The binder covers a patch of β-strands and an adjoining loop on a bacterial addiction module toxin of the HicA family. It is a nanobody (VHH) of 123 residues.

Target sequence: MPLKPLPFREVKRKLEAAGFEEVSQKGSHVKFAKIIDEGIRTAIVPNKREISIGTLGSILRQAGISIEEFEIL

Starting binder: EVQLVESGGGLVQAGGSLRLSCAASGFDYDDFFYGWYRQAPGKQRVVVASIFSEGSSLYSNSVKGRFTISRDNAKNTVYLQMNSLKPEDTAVYYCAKMDDGGTVITGLSSAYWGQGTQVTVSS

This is the structural model for those sequences.
Amino acid sequence: MPLKPLPFREVKRKLEAAGFEEVSQKGSHVKFAKIIDEGIRTAIVPNKREISIGTLGSILRQAGISIEEFEIL
Amino acid sequence: EVQLVESGGGLVQAGGSLRLSCAASGFDYDDFFYGWYRQAPGKQRVVVASIFSEGSSLYSNSVKGRFTISRDNAKNTVYLQMNSLKPEDTAVYYCAKMDDGGTVITGLSSAYWGQGTQVTVSS
């Protein structure tokens, strides 16, 4: 149940499973994007071996993904 | 004064091509990105393609490989090259400016959408 730190590779995999695709990278930050209904969601993910719980929370808010959804991805 | 003016629509046979243009004025911010939307009769307006401020692009699955979005910053113009057109591409096409905050677009009133440009693809 609780969110835990994850490597970039696993966060990328989960975002892609949710329909996001990697669209660009600026430095160590990778932009993911997904077309939804009448708009676009974007999420910025640092390319790190360990992404902290706090950073994951921000990514999920950007992506519009609940913790519950993210856990099962 | 914020304006987006679409042009380049028309009637074309299936398999044909059209290039849409979106002339933008009154925008002061580099962090915005642009998109093309379309609205088929009786349907909701949906995203077709977008181009981000850094130049990367995103396409709906229905148009990937057929449509190409681009921008000419010197002319403040965004383009949509539409190839291999199908009857289901028939719609009014709108250009829009999108918020780069990861939120569904809410920043432009109906006054900024313009009138759109009709694309009709005959079989």

All structures and effects on binding described here are computed rather than measured. Numbering is sequential along each chain and follows no antibody scheme. Residues belong to the binder unless labelled as the target's. Each mutant is made from, and compared with, the best design so far, called the parent.

## Mutant 1: L58Q/Y59F/D100W

In CDR2 of the starting design, L58 rests against target E21, A33, K34, I35 and I40, while Y59 grazes target I35. D100 in CDR3 has no lasting contact. Following L58Q/Y59F/D100W, the complex is predicted to be much less stable, and the parent is kept. No reliable binding mode emerges. A polar amide may be a poor substitute for leucine on this largely nonpolar patch, although the edits cannot be separated.

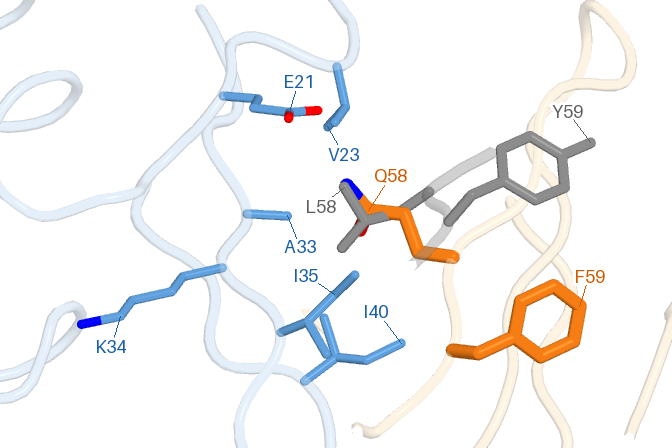
L58Q and Y59F beside target E21, A33, I35 and I40, with old side chains in gray, new ones in orange and target residues in blue. Each close-up shows one of several predicted models, with close polar atoms joined by dashes; only those that persist from model to model count as bonds in the text.

## Mutant 2: E54Q/S57W

In CDR2, E54 hydrogen-bonds to target S24 and forms a salt bridge with target K31, while S57 brushes target V23. E54Q/S57W counts as a loss for predicted binding and is dropped. The mutant cannot be placed with confidence, so the missing charge and the added bulk both remain possible causes.

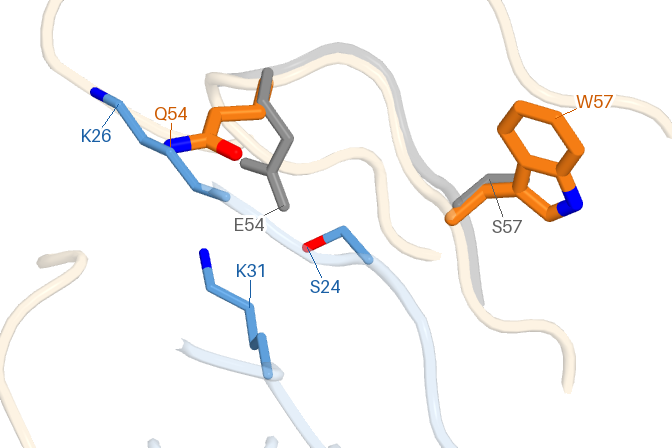
E54Q/S57W superposed on the parent's pose, near target S24, K26 and K31.

## Mutant 3: F33I/E54S

F33 in CDR1 makes no steady contact, and E54 engages target S24 and K31. F33I/E54S is expected to strengthen the complex and becomes the parent. I33 reaches target I40, and S54 hydrogen-bonds to the backbone of target V23. F52 gains target V23 and A33, and framework V46 gains target D37, although L58 leaves target I40. The smaller side chains may let the binder settle closer to the strands.

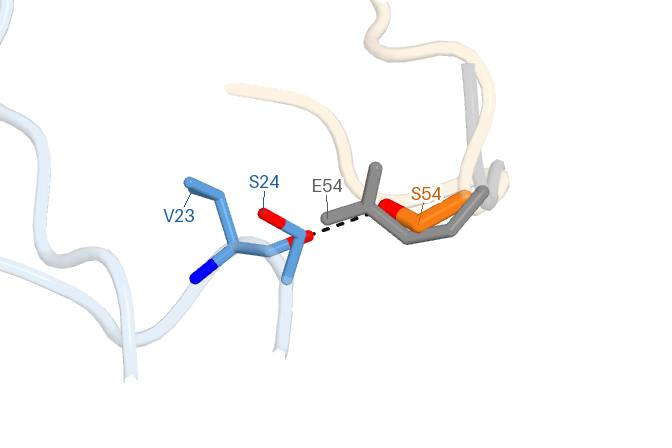
E54S beside target V23 and S24, with the previous binder superposed on the new pose.

## Mutant 4: S50E/L58K/V104L

S50 in CDR2 touches target I40, L58 spans target E21, V23 and A33 to I35, and V104 in CDR3 lies against target R41. Following S50E/L58K/V104L, the modelled complex is far less stable, and the edits are discarded. There is no dependable pose, but burying new charges against nonpolar side chains would plausibly be costly.

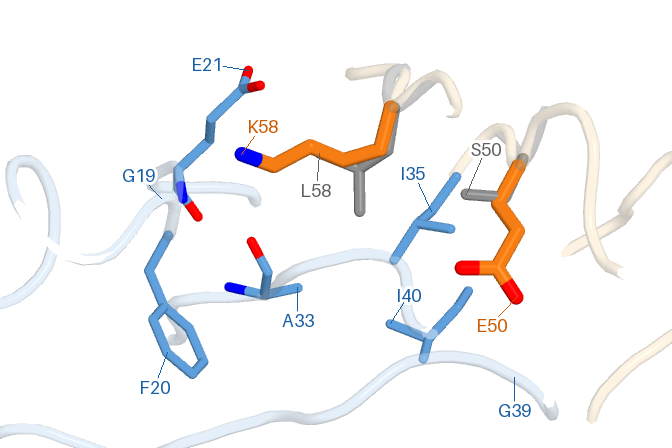
L58K and S50E superposed on the parent's pose, near target E21, A33, I35 and I40.

## Mutant 5: I33K/L58Y

I33 contacts target I40, and L58 covers the patch around target A33. I33K/L58Y rates as a heavy loss for predicted binding, so the parent stands. The binding mode is uncertain. Lysine may be ill suited to a nonpolar neighbour, and tyrosine may be too large for the leucine's space.

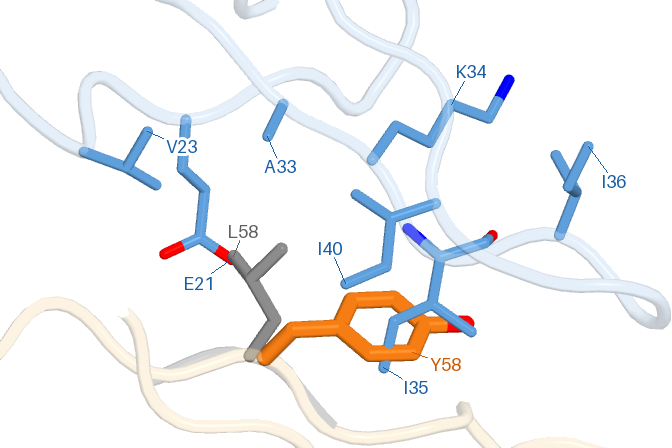
L58Y superposed on the parent's pose, near target E21, V23, A33 and I35.

## Mutant 6: I33N/S54V

I33 rests on target I40, and S54 bonds to the backbone of target V23. I33N/S54V is expected to weaken the complex and is not retained. N33 has no stable partner, while V54 touches target S24 without making the hydrogen bond. Valine lacks a hydroxyl, which may account for part of the loss.

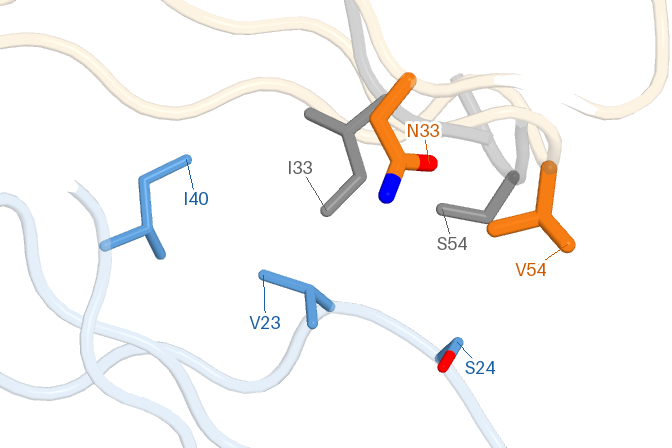
S54V and I33N with target V23, S24 and I40.

## Mutant 7: I33T/V104I

In the parent, I33 meets target I40 and V104 meets target R41. Following I33T/V104I, the complex is predicted to be about equally stable, and the parent is unchanged. I104 keeps its contact, whereas T33 loses target I40. Packing from position 33 therefore seems dispensable, unless the larger I104 compensates.

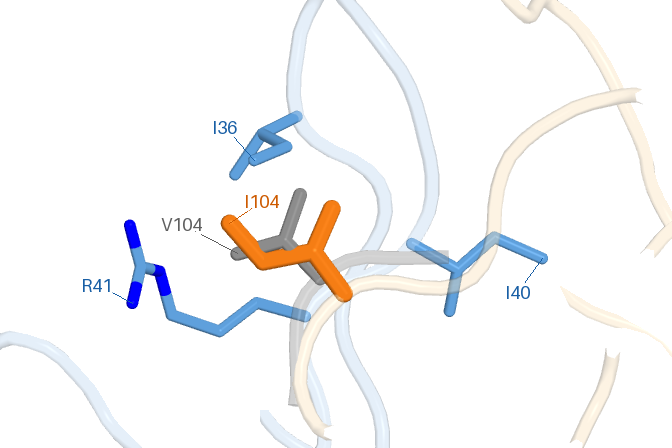
V104I with target I36, I40 and R41.

## Mutant 8: S50L/S56Y

S50 touches target I40, and S56, also in CDR2, lies against target V23 and bonds to its backbone. S50L/S56Y counts as a gain for predicted binding and is carried forward. L50 stays on target I40. Y56 gives up the backbone bond but covers target E21 and V23 and hydrogen-bonds to that glutamate, while L58 loses target K34. Both larger side chains probably bury more of the surface than serine can.

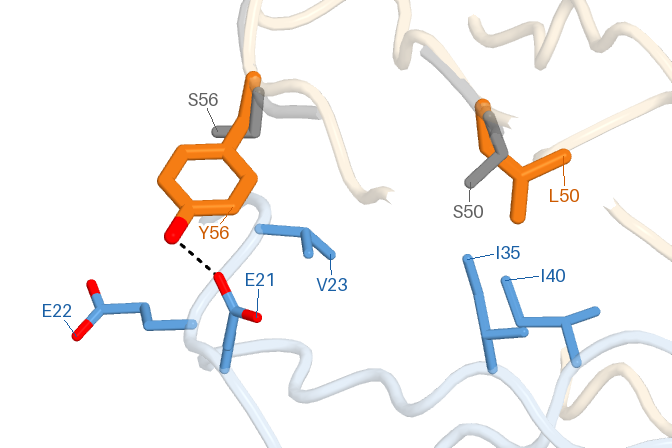
S56Y and S50L with target E21, V23, I35 and I40.

## Mutant 9: D100G/T106Y/L108I

In this parent's CDR3, D100 forms a salt bridge with target K31, T106 skims target I40, and L108 leans on target E38. D100G/T106Y/L108I is expected to strengthen the complex and becomes the parent. Y106 packs against target I40 and T42, and the backbones of Y106 and V104 pair with those of target I40 and T42, respectively. The G100 backbone bonds to target K31, and D31 in CDR1 moves its salt bridge there from target K26. M98 gains target I40 as I105 loses it, and I108 makes no steady contact. The benefit may come from CDR3 aligning along the target strand, though no single edit can be credited.

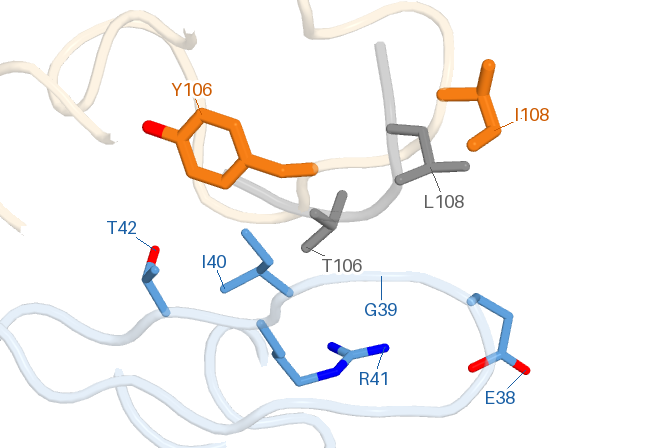
T106Y and L108I along target E38 to T42.

## Mutant 10: S54T/V104G

S54 bonds to the backbone of target V23 and touches target S24. V104 pairs with target T42 and packs against target Q62 in a helix. Following S54T/V104G, the computed complex is less stable, and the parent is kept. T54 preserves the serine's contacts, and G104 keeps the backbone bonds but loses target Q62. G102 gains a bond to target T42, and T103 reaches target I44 and Q62. The contacts alone do not explain the decline, but glycine may make the paired segment too flexible.

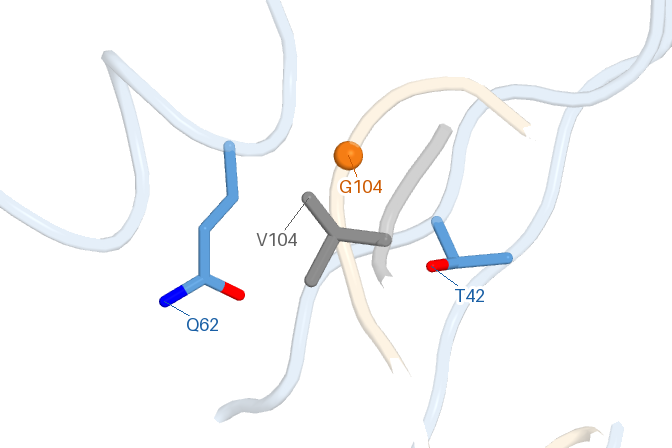
V104G with target T42 and Q62.

## Mutant 11: L50S/F52L

In CDR2, L50 covers target I35 and I40, and F52 covers target V23 and A33. L50S/F52L amounts to a large loss for predicted binding and is rejected. S50 retains only target I40, and L52 only target V23. Packing of S54 on target S24 and of Y106 on target I40 also disappears. Shrinking both side chains likely leaves the hydrophobic centre underfilled.

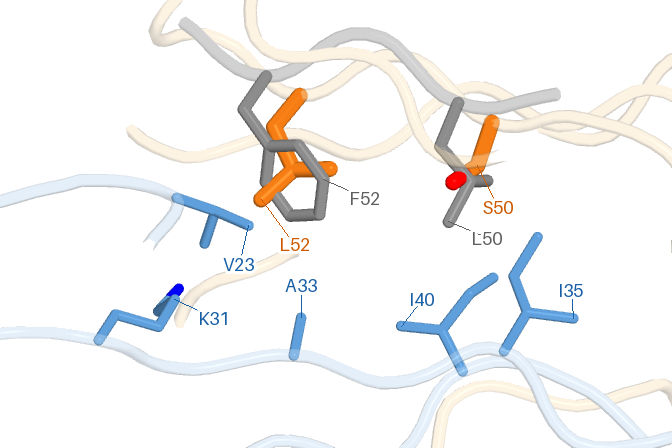
F52L and L50S with target V23, A33, I35 and I40.

## Mutant 12: Y56L/M98W/G100W

Y56 engages target E21 and V23, M98 in CDR3 touches target I40, and the G100 backbone bonds to target K31. Y56L/M98W/G100W is expected to weaken the complex greatly and is dropped. L56 keeps only target V23, W98 stays on target I40, and W100 lies against target V23, K31 and T42 without the backbone bond. Framework V47 loses target G39. Lost hydrogen bonds or crowding by the tryptophans may outweigh the added packing.

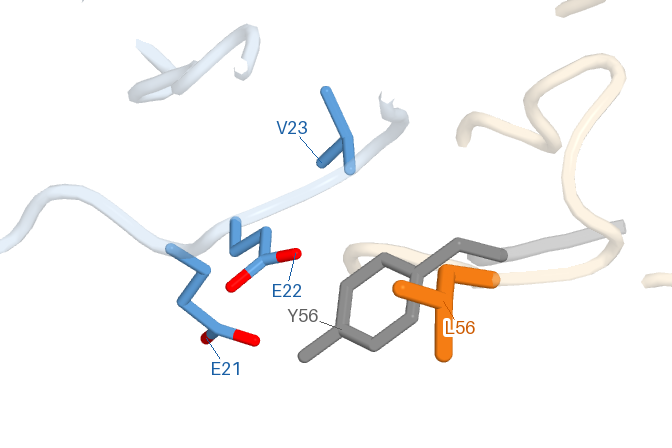
Y56L with target E21, E22 and V23.

## Mutant 13: S54R/L58K/Y106T

S54 sits by target V23 and S24, L58 on target E21, V23 and A33, and Y106 along target I40 and T42. Following S54R/L58K/Y106T, the complex is predicted to be much less stable, so the parent remains. No trustworthy pose is found. Long cationic side chains may fit poorly at these CDR2 sites, and threonine offers less packing surface than tyrosine.

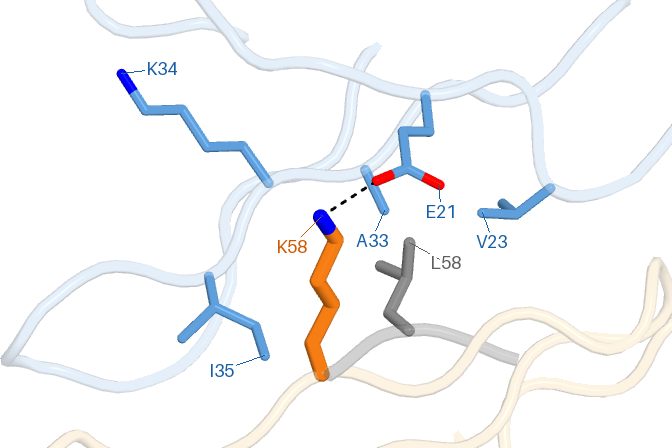
L58K with target E21, V23, A33, K34 and I35.

## Mutant 14: S54T/Y56K

S54 bonds to the backbone of target V23, while Y56 covers that valine and hydrogen-bonds to target E21. S54T/Y56K counts as a loss for predicted binding and is not kept. T54 retains the serine's contacts, and K56 still covers both target residues, now with a salt bridge to target E21. V46 and V47 gain target D37, but Y106 loses its packing on target T42. An exposed ion pair may be worth less than the aromatic ring, although S54T, shared with mutant 10, could also be responsible.

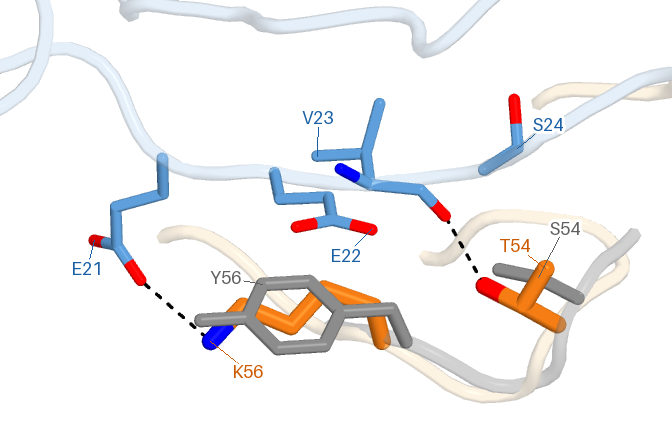
Y56K and S54T along target E21 to S24.

## Mutant 15: Y56P/T103R

Y56 contacts target E21 and V23, whereas T103 in CDR3 scarcely reaches target T42. Y56P/T103R is expected to weaken the complex, and the parent is retained. P56 touches only target V23, and R103 finds no steady partner, although V46 and V47 again gain target D37. Losing the tyrosine's hold on target E21 is a plausible cause, and proline may also strain the loop.

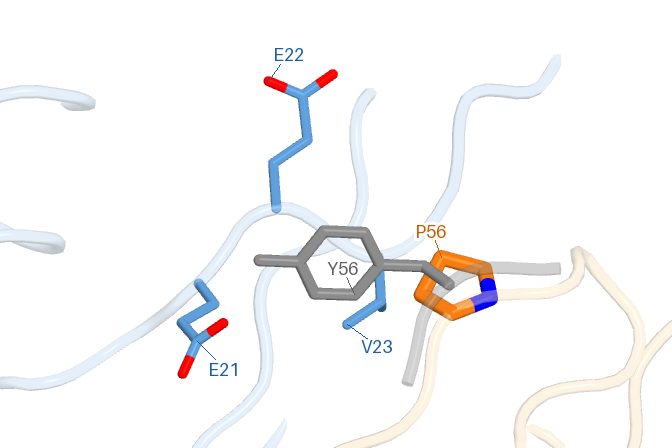
Y56P with target E21, E22 and V23.

## Mutant 16: F52W/Y56V/L58R

Together, F52, Y56 and L58 cover target E21, V23 and A33. F52W/Y56V/L58R rates as a severe loss for predicted binding and is discarded. The mutant has no well-defined placement. Changing size, shape and charge at once probably disrupts the fit of this cluster.

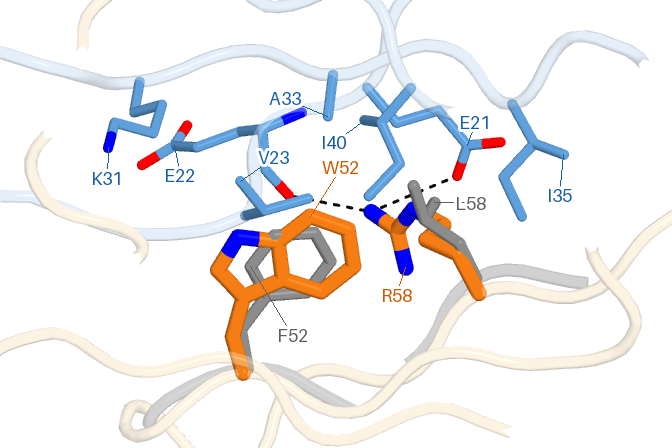
L58R and F52W with target E21, V23, K31, A33 and I35.

## The resulting design

The best design is mutant 9, which carries F33I/S50L/E54S/S56Y/D100G/T106Y/L108I. It is predicted to bind far better than the starting design, and its interface is modelled with confidence.

Final binder: EVQLVESGGGLVQAGGSLRLSCAASGFDYDDFIYGWYRQAPGKQRVVVALIFSSGYSLYSNSVKGRFTISRDNAKNTVYLQMNSLKPEDTAVYYCAKMDGGGTVIYGISSAYWGQGTQVTVSS

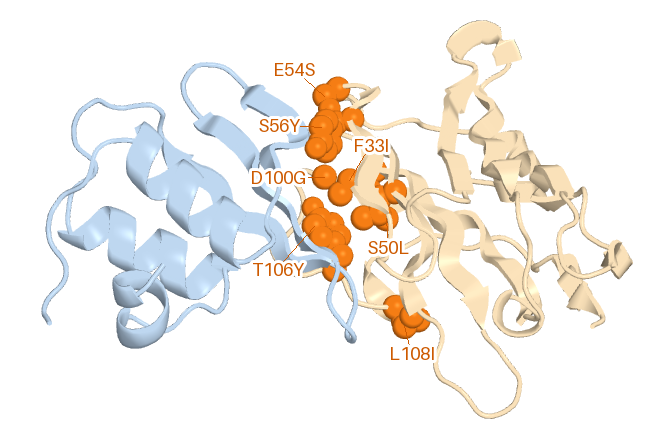
The whole final complex, with the target in pale blue, the binder in pale orange and side chains that differ from the start as orange spheres.

## What the target asks of a binder

The predictions favor a hydrophobic CDR2 face over target V23, A33, I35 and I40, with leucine at 50 and 58 and phenylalanine at 52. At its rim, they favor tyrosine at 56, which both packs and bonds to target E21, and a small serine at 54 for the backbone of target V23.

In CDR3, they favor backbone pairing with target I40 and T42, supported by a β-branched nonpolar residue at 104 and tyrosine at 106. M98 and I105 add packing on target I40 and R41, while D31 and the G100 backbone hold target K31.

Because every mutant combines edits, these preferences are inferences. The most consistent warning concerns L58, since every mutant that gives it a polar, charged or aromatic replacement is predicted to bind far worse. The predictions also argue against charge at 50, smaller residues at 50 and 52, tryptophan at 100, glycine at 104, and replacing S54 or Y56.